# Mutating a minibinder against a Paenibacillus Cu-Zn superoxide dismutase

The target, a Cu-Zn superoxide dismutase from an unclassified Paenibacillus: MTTTRKLFLCLCLGWTCMGGFDFCVSAQALGNSNQKLALEIPLQNTTGSIIGRAHLSQTAEGVKIRVQAAGLSPGLHGIHFHEKGSCVGPDFTSAGAHFNPFGKQHGLANPLGYHSGDLPNLVVNSEGQANMEMVSKAITLQRDQPGSLIRPEGLSLIIHEQEDDLRTDPTGNSGNRVACGVVK

The starting design, a 71-residue minibinder: ETAWLTFRYGGFDVRTEVRIDDEVRVIPSRRGVLVFRRRRLSDDEYEYEFRYPSPPNGSADDFVARLRLRR

Predicted starting complex, target first:
């Protein structure tokens, strides 16, 4: 039993909450400064079914990536941003290679690494579910920079079948691509 | 019942949700196993250990996180 749902409050005043007038005042999302750079990305498996999502948001420490997914095999899975915003199943080769604007090798443990798109392995529990948050300093949601995820053609986020060994260029031996979502 | 385990790995700030209702849970990994262990400290307090294997030629030991929960 969990209790977390505290409050809410939510009040809704504000025109927007016309629907239930649940009162209302969610000025929260509106009161934010220019820190509302955020994206939500549906993740599809190789047959096109939606199995989860990723939420990306810009923070002072880097880009926070929250991944929630199900239907994956238990264990560690490689997960990376790829250079093309195209998720054509079943193999997702349309996404291209890892996002690597600075010309580095693959791998968080590689002395010549790492790709801007590289991330720690995704942890999938024994029920086949992942709920994980990571903060990367190698990417940004700010436009007009080499490490920006905000690009006209987009990028993709891909989960691989196998664990990334964090060392071997160019892919960490992560195996086939089993989930993909377009980053736009 | 779940909890968030927070750690730093390879220069990344990471947290992952884990199930804490199992006494020992082993999840397969290419480099060994992820280990989650529960140990009772008192009638209503438990310690949970999570172990995340480091890369074989990495510069760091396995990550180990411990958290205490009162029921």
């Amino acid at each position: 039993m969990t209790t977390t749902r505290k409050l809410f409050l939510c009040l809704c005043l504000g025109w927007t909450c016309m629907g239930g007038f649940d009162f209302c005042v969610s000025a929260q999302a509106l009161g934010n400064s220019n820190q509302k750079l955020a994206l939500e990305i549906p993740l599809q498996n190789t047959t096109g079914s939606i199995i989860g999502r990723a939420h990306l948001s810009q923070t002072a420490e880097g880009v926070k990536i929250r991944v929630q997914a199900a239907g994956l095999s238990p264990g560690l899975h490689g997960i990376h941003f790829h250079e093309k915003g195209s998720c054509v199943g079943p193999d997702f080769t349309s996404a291209g290679a890892h996002f690597n604007p600075f010309g580095k090798q693959h791998g968080l443990a590689n002395p010549l690494g790492y790709h801007s798109g590289d991330l720690p392995n995704l942890v999938v529990n024994s029920e086949g579910q992942a709920n994980m948050e990571m903060v990367s300093k190698a990417i940004t949601l700010q436009r007009d920079q080499p490490g920006s995820l905000i690009r006209p053609e987009g990028l993709s986020l891909i989960i691989h079948e196998q664990e990334d060994d964090l060392r071997t260029d160019p892919t960490g031996n992560s195996g086939n691509r089993v989930a993909c979502g377009v980053v736009k | 019942e779940t909890a968030w385990l927070t750690f730093r790995y390879g220069g990344f700030d990471v947290r992952t949700e884990v199930r804490i209702d199992d006494e020992v849970r082993v999840i397969p990994s290419r480099r060994g196993v992820l280990v989650f262990r529960r140990r009772r400290l008192s009638d209503d307090e438990y310690e949970y250990e999570f172990r995340y294997p480091s890369p074989p030629n990495g510069s760091a030991d396995d990550f180990v996180a411990r958290l205490r929960l009162r029921r």

The site centred on an exposed target strand running from Asn131 to Ser136. The binder's second strand paired with it, making backbone hydrogen bonds to target Asn131, Glu133 and Val135. Beside this seam the target offered a hydrophobic surface that included Leu108, Tyr114, Leu119, Pro120, Val123 and Met132. Farther out, the binder reached the target loops carrying Leu76, Ser126 and Glu163.

All structures and changes in binding described here were computed, not measured.

## Variant 1: arginine 15 to lysine

Changing binder arginine 15 to lysine left predicted affinity about where it started. Lysine kept the backbone hydrogen bond and salt bridge to target Glu133, and the close approach to the like charge of target Arg66 disappeared. Elsewhere, binder Tyr52 lost a hydrogen bond and Pro55 a packing contact. Either positive side chain seemed to suit the position, and the starting design remained the current lead.

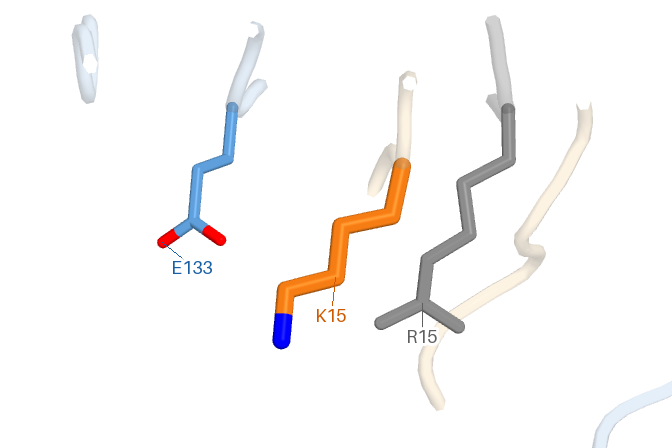
Arginine 15 to lysine beside target Glu133, with the old side chain gray, the new one orange and the target residue blue. Throughout, dashed lines are the polar contacts of just the one model drawn; the description keeps to bonds found in a majority of the models.

## Variant 2: arginine 15 to tyrosine, proline 28 to arginine, glycine 58 to glutamate

Together, arginine 15 to tyrosine, proline 28 to arginine and glycine 58 to glutamate were predicted to weaken binding. Binder Tyr15 preserved the backbone pairing with target Glu133 but, being neutral, could not form the salt bridge. The other mutated positions had little contact before or after, while binder Tyr9, Asp13 and Pro55 lost some packing. The missing charge pair was a plausible cause, though it was not isolated.

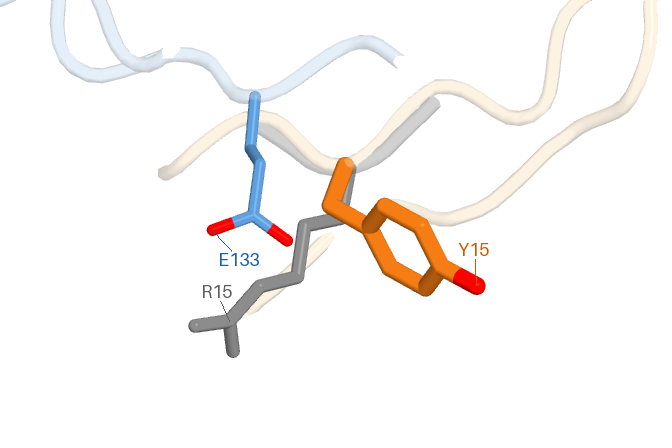
Arginine 15 to tyrosine, shown with target Glu133.

## Variant 3: threonine 16 to leucine, arginine 25 to glutamate, leucine 34 to isoleucine

Predicted affinity rose with threonine 16 to leucine, arginine 25 to glutamate and leucine 34 to isoleucine. Binder Thr16 had rested against target Met132 alone, whereas the larger, nonpolar leucine also reached Val123. Binder Glu25 kept a hydrogen bond to target Ser126 and added one to its backbone, as suits a carboxylate, which is a good acceptor. Binder Ile34 met target Leu76 just as leucine had. Better hydrophobic burial and the added hydrogen bond may both have helped, and all three mutations passed into the current lead.

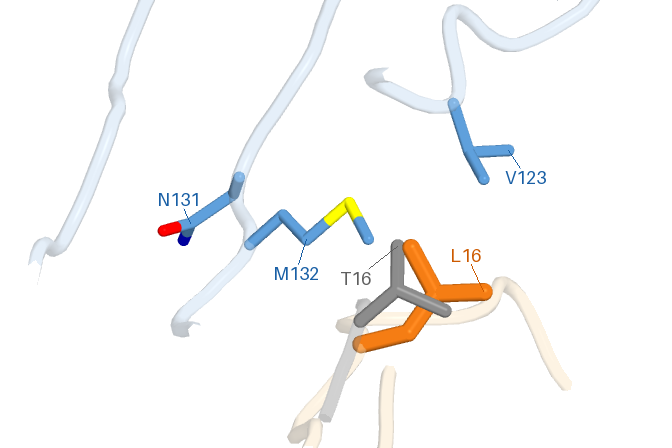
Threonine 16 to leucine among target Val123, Asn131 and Met132.

## Variant 4: tryptophan 4 to alanine

Trimming tryptophan 4 to alanine was expected to reduce affinity. From the binder's first strand, the indole had lain against target Arg66 and Asn131, and alanine made no lasting contact in its place. The salt bridge from binder Arg15 to target Glu133 also went. A broad ring can pack well against polar side chains, and this one may also have steadied the nearby charge pair. Trp4 stayed in the binder.

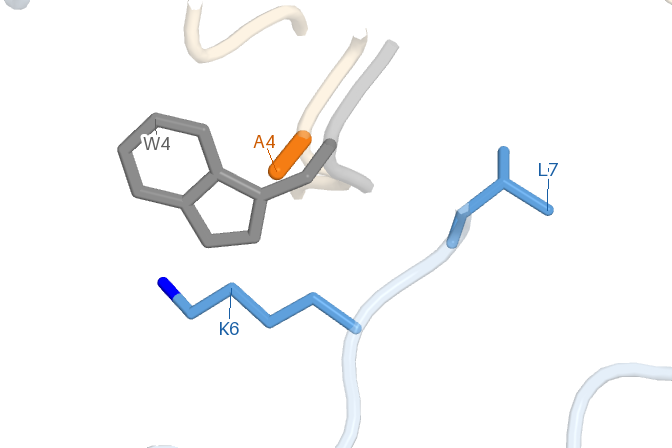
Tryptophan 4 to alanine, with the old binder superposed on the new pose and target Lys6 and Leu7 drawn.

## Variant 5: glutamate 17 to glutamine

The glutamate 17 to glutamine variant scored level with the current lead. Binder Gln17 reproduced the backbone pairing, additional hydrogen bond and packing with target Asn131, although binder Phe12 and Glu25 gave up a little contact. Since the partner was a neutral amide, the negative charge was apparently dispensable. The mutation was not kept.

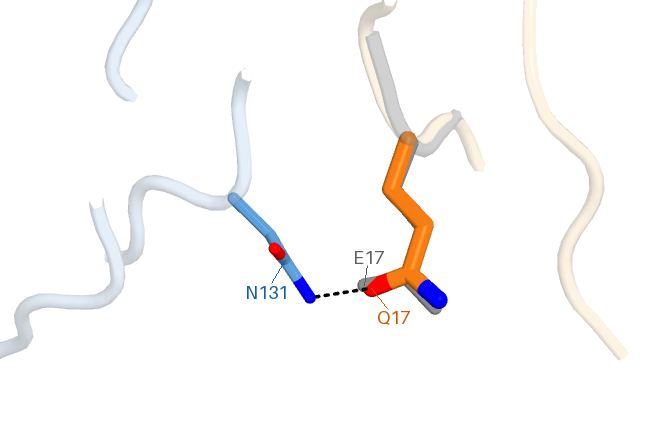
Glutamate 17 to glutamine next to target Asn131.

## Variant 6: aspartate 22 to arginine

Mutating aspartate 22 to arginine was predicted to strengthen binding. Asp22, in a binder loop, had made no sustained contact. Arginine formed a salt bridge with target Glu127 and a hydrogen bond to Ser126, and binder Glu25 now packed against that serine too. A long, positive side chain facing an acidic loop was the likely explanation. This variant became the current lead.

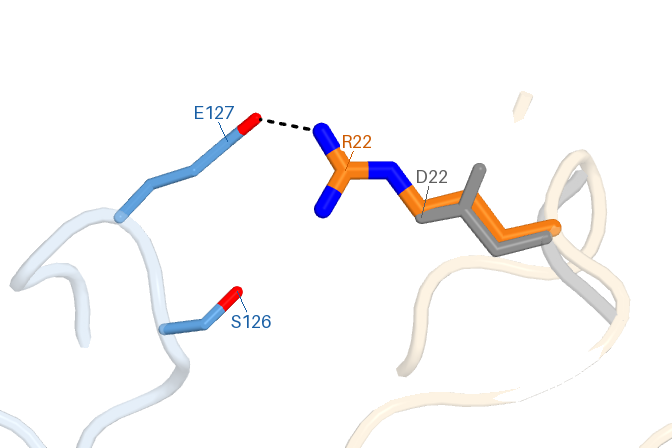
Aspartate 22 to arginine near target Ser126 and Glu127, with the old binder overlaid on the new pose.

## Variant 7: phenylalanine 12 to methionine, glutamate 25 to glycine, serine 29 to glycine

With phenylalanine 12 to methionine, glutamate 25 to glycine and serine 29 to glycine, predicted affinity fell sharply. Binder Met12 still touched target Leu108, Tyr114, Leu119, Pro120 and Ser136, losing only Val135. The glycines removed the hydrogen bonds from binder Glu25 to target Ser126 and from binder Ser29 to target Glu163. The binder also shifted on the target, and its Arg22 let go of target Ser126. Lost polar anchors, a more flexible backbone and the missing ring could all have contributed.

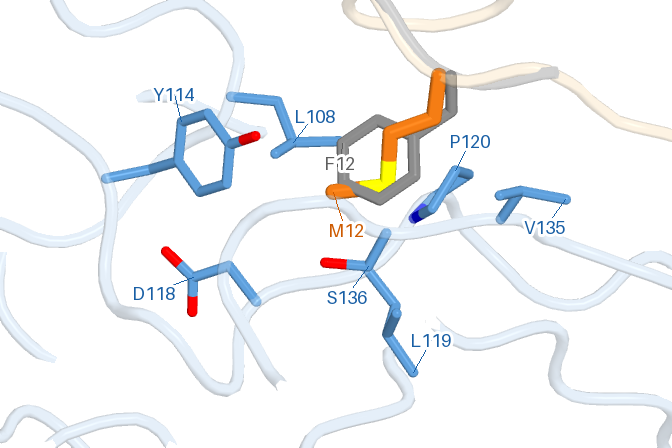
Phenylalanine 12 to methionine, with target residues including Leu108, Tyr114, Leu119 and Pro120.

## Variant 8: leucine 16 to glycine, arginine 22 to alanine, serine 29 to asparagine

The combination of leucine 16 to glycine, arginine 22 to alanine and serine 29 to asparagine came out behind in the prediction. Binder Gly16 lost target Val123 and only grazed Met132, and binder Ala22 no longer reached target Ser126 or Glu127. In an altered pose, binder Asn29 kept a hydrogen bond to target Glu163, settled against Gly75 and Leu76, and bonded to the latter's backbone. Binder Arg31 also gained a salt bridge to target Glu163. These additions apparently could not make up for the side chains removed.

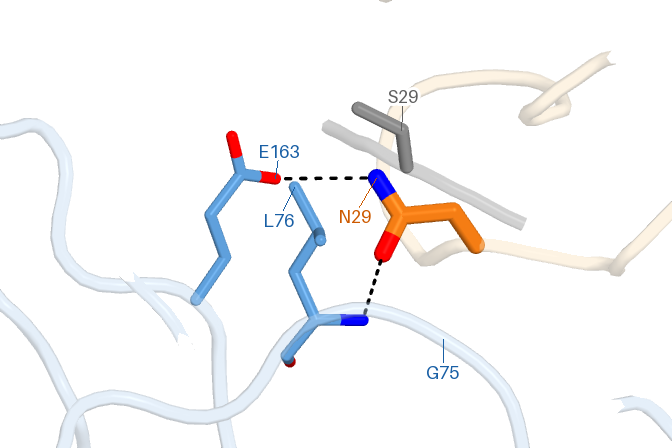
Serine 29 to asparagine beside target Gly75, Leu76 and Glu163.

## Variant 9: valine 14 to tyrosine

Valine 14 to tyrosine scored below the current lead. On the pairing strand, binder Val14 had contacted target Met132, and tyrosine added Pro120. However, the binder moved, its Phe12 lost target Leu119, and its Arg8 came near the like charge of target Lys137. The ring was probably too bulky to fit here without disturbing its neighbours.

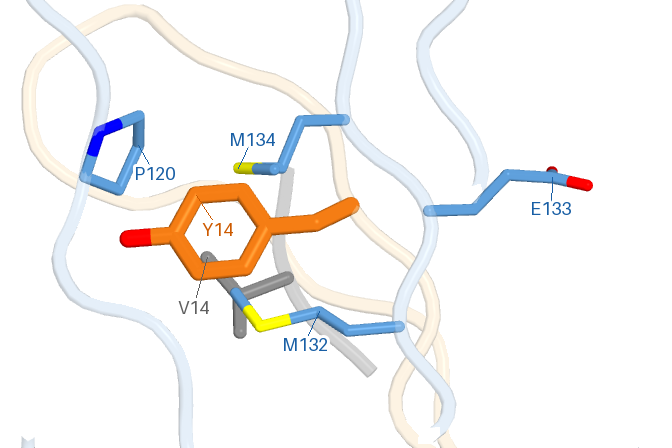
Valine 14 to tyrosine with target Pro120, Met132, Glu133 and Met134.

## Variant 10: phenylalanine 12 to alanine, aspartate 61 to arginine

Phenylalanine 12 to alanine, paired with aspartate 61 to arginine, was expected to reduce affinity. The binder's phenyl ring had contacted target Leu108, Tyr114, Leu119, Pro120, Val135 and Ser136, of which alanine retained only Pro120. Binder position 61 lay in a loop and engaged the target in neither form. Uncovering the hydrophobic patch was therefore the likelier cause, although an indirect effect of the charge reversal could not be excluded.

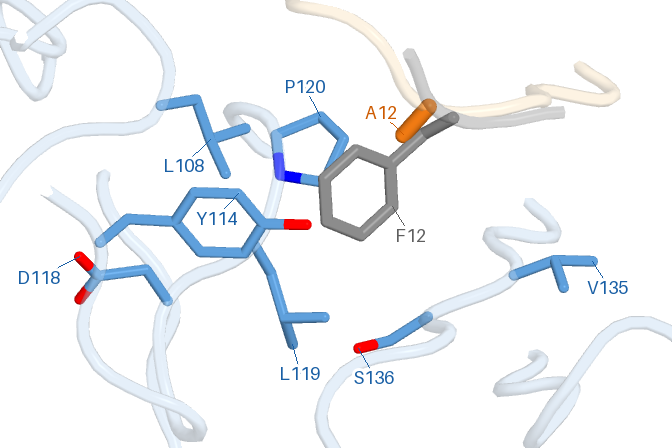
Phenylalanine 12 to alanine, with target residues including Leu108, Tyr114, Pro120 and Val135.

## Variant 11: phenylalanine 12 to tyrosine, leucine 16 to histidine, arginine 19 to alanine

Combining phenylalanine 12 to tyrosine, leucine 16 to histidine and arginine 19 to alanine lowered predicted affinity. Binder Tyr12 kept most of the ring's contacts and hydrogen-bonded to the backbone of target Asp118, but lost Leu119. Binder His16 still met target Val123 and Met132, now placing a polar ring on a nonpolar surface. Binder Ala19 gave up a salt bridge to target Glu127, and binder Tyr52 came away from target Leu76. Both the added polarity and the lost charge pair may have been costly, and the current lead stood.

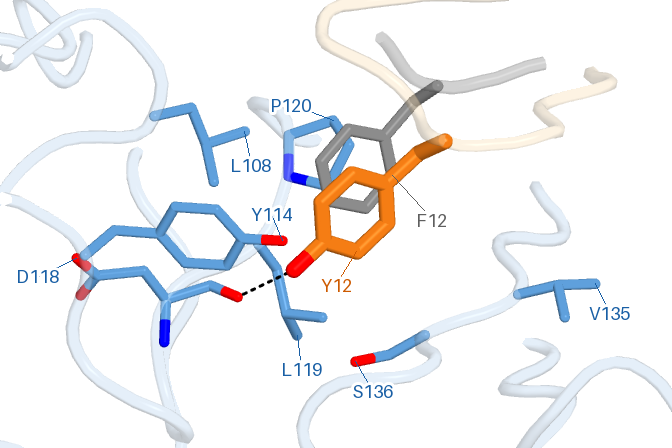
Phenylalanine 12 to tyrosine, with target residues including Tyr114, Asp118, Leu119 and Pro120.

## Variant 12: valine 14 to isoleucine, phenylalanine 50 to methionine

Valine 14 to isoleucine with phenylalanine 50 to methionine was predicted to strengthen binding greatly. Binder Ile14 kept target Met132 and reached Pro120, as tyrosine had, but without displacing the binder. Isoleucine adds just one carbon and retains the branching that favors strands, so it plausibly filled the space more neatly.

Position 50, in the binder's fifth strand, made no persistent target contact either way, but could have acted through the fold. Elsewhere, binder Pro56 gained packing with target Leu166, while binder Ser29 lost its hydrogen bond to target Glu163. These modest changes did not fully explain so large a gain, and neither mutation was tried alone. Both entered the current lead.

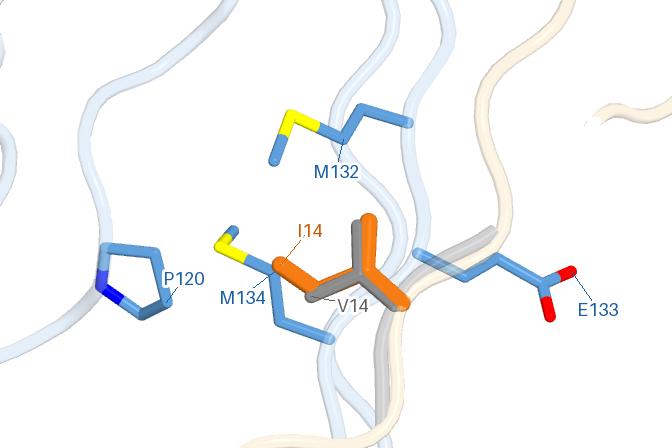
Valine 14 to isoleucine among target Pro120, Met132, Glu133 and Met134.

## Variant 13: arginine 31 to tyrosine

Arginine 31 to tyrosine made no appreciable difference to predicted binding. The arginine, in a binder loop, had no stable partner in the current lead, and tyrosine merely brushed target Asp165. Binder Pro56 lost its contacts with target Asp165 and Leu166 at no evident cost, suggesting a tolerant edge of the interface. The mutation was not carried forward.

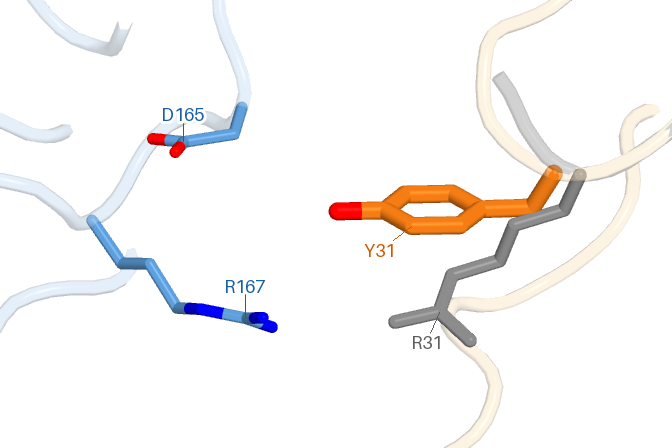
Arginine 31 to tyrosine near target Asp165 and Arg167.

## Variant 14: phenylalanine 7 to tyrosine, valine 26 to glutamate

After phenylalanine 7 to tyrosine and valine 26 to glutamate, predicted affinity held steady. Phe7, on the binder's first strand, had made no regular contact, and tyrosine only just reached target Val123 and Met132. Binder position 26 skimmed target Ser126 with either side chain. No substantial interaction was made or broken, and the current lead was unchanged.

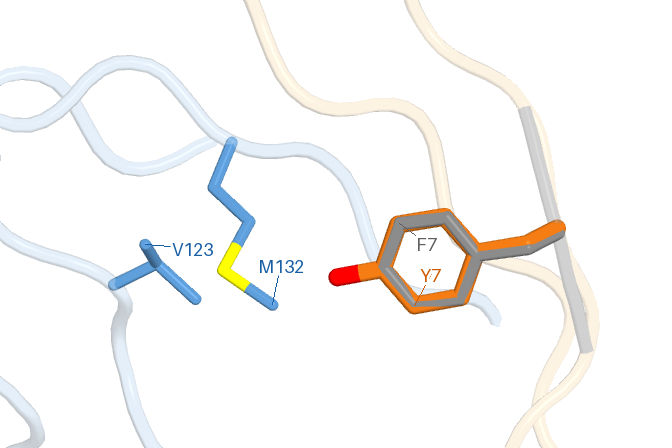
Phenylalanine 7 to tyrosine, shown with target Val123 and Met132.

## Variant 15: phenylalanine 7 to tyrosine

On its own, phenylalanine 7 to tyrosine came out about even in the prediction. Binder Tyr7 again made glancing contact with target Val123 and Met132, while binder Tyr9 and Pro56 lost packing with target Leu166 and Asp165, respectively. The added hydroxyl seemed to find no useful partner, and the mutation was not retained.

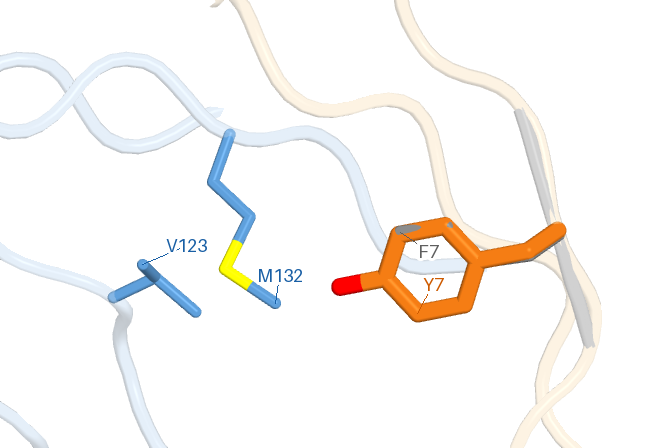
Phenylalanine 7 to tyrosine beside target Val123 and Met132.

## Variant 16: phenylalanine 7 to tyrosine, valine 33 to proline, aspartate 62 to valine

The variant carrying phenylalanine 7 to tyrosine, valine 33 to proline and aspartate 62 to valine scored on a par with the current lead and did not replace it. Binder Tyr7 behaved as before, and positions 33 and 62 stayed out of the interface. Binder Tyr9, Arg30 and Tyr52 lost contacts with the target loop spanning Glu163 to Leu166. Proline often disrupts a strand, but no net penalty appeared here.

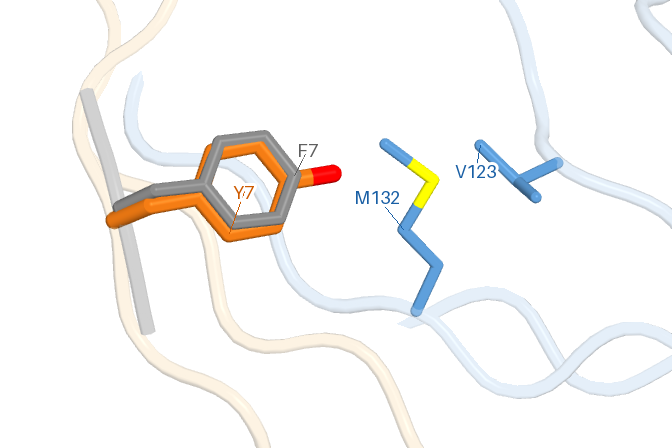
Phenylalanine 7 to tyrosine, with target Val123 and Met132 drawn.

## The final design

The best design was variant 12, whose predicted binding was far better than that of the start and whose interface was modelled with confidence. It carried valine 14 to isoleucine, threonine 16 to leucine, aspartate 22 to arginine, arginine 25 to glutamate, leucine 34 to isoleucine and phenylalanine 50 to methionine.

Its sequence: ETAWLTFRYGGFDIRLEVRIDREVEVIPSRRGVIVFRRRRLSDDEYEYEMRYPSPPNGSADDFVARLRLRR

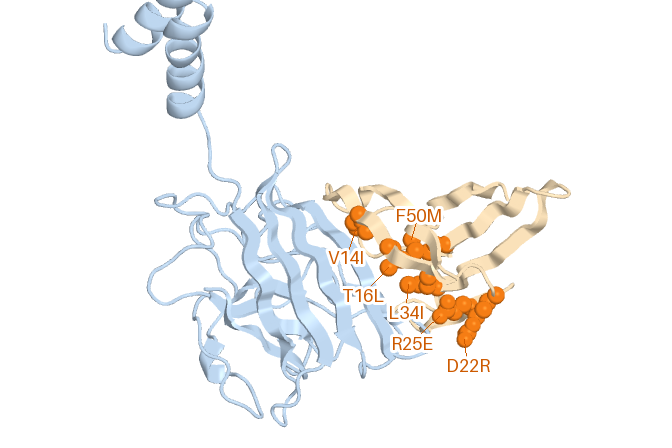
The final complex, with the target pale blue, the binder pale orange and side chains that differ from the start as orange spheres.

## What this target wants from a binder

The predictions favored a binder strand paired with target Asn131 to Val135, carrying nonpolar side chains on one face. Binder Phe12 covered the patch around target Leu108 and Tyr114, binder Ile14 met target Pro120 and Met132, and binder Leu16 spanned target Val123 and Met132. On the other face, binder position 15 suited arginine or lysine opposite target Glu133, and position 17 suited glutamate or glutamine opposite target Asn131.

Around that strand, the models favored binder Trp4 against target Arg66 and Asn131, and binder Arg22 against target Ser126 and Glu127, each supported by a single mutation. Binder Arg19 and Glu25 supplied a positive charge and a hydrogen-bond acceptor to the same target loop, and binder Ile34 and Tyr52 covered target Leu76, though their separate contributions were not established.

The predictions argued against alanine at binder position 4 and tyrosine at 14. With less certainty, because the mutations came in groups, they also disfavored replacing the binder's Phe12, placing glycine or histidine at 16, and stripping the side chains that held target Ser126, Glu127 and Glu133.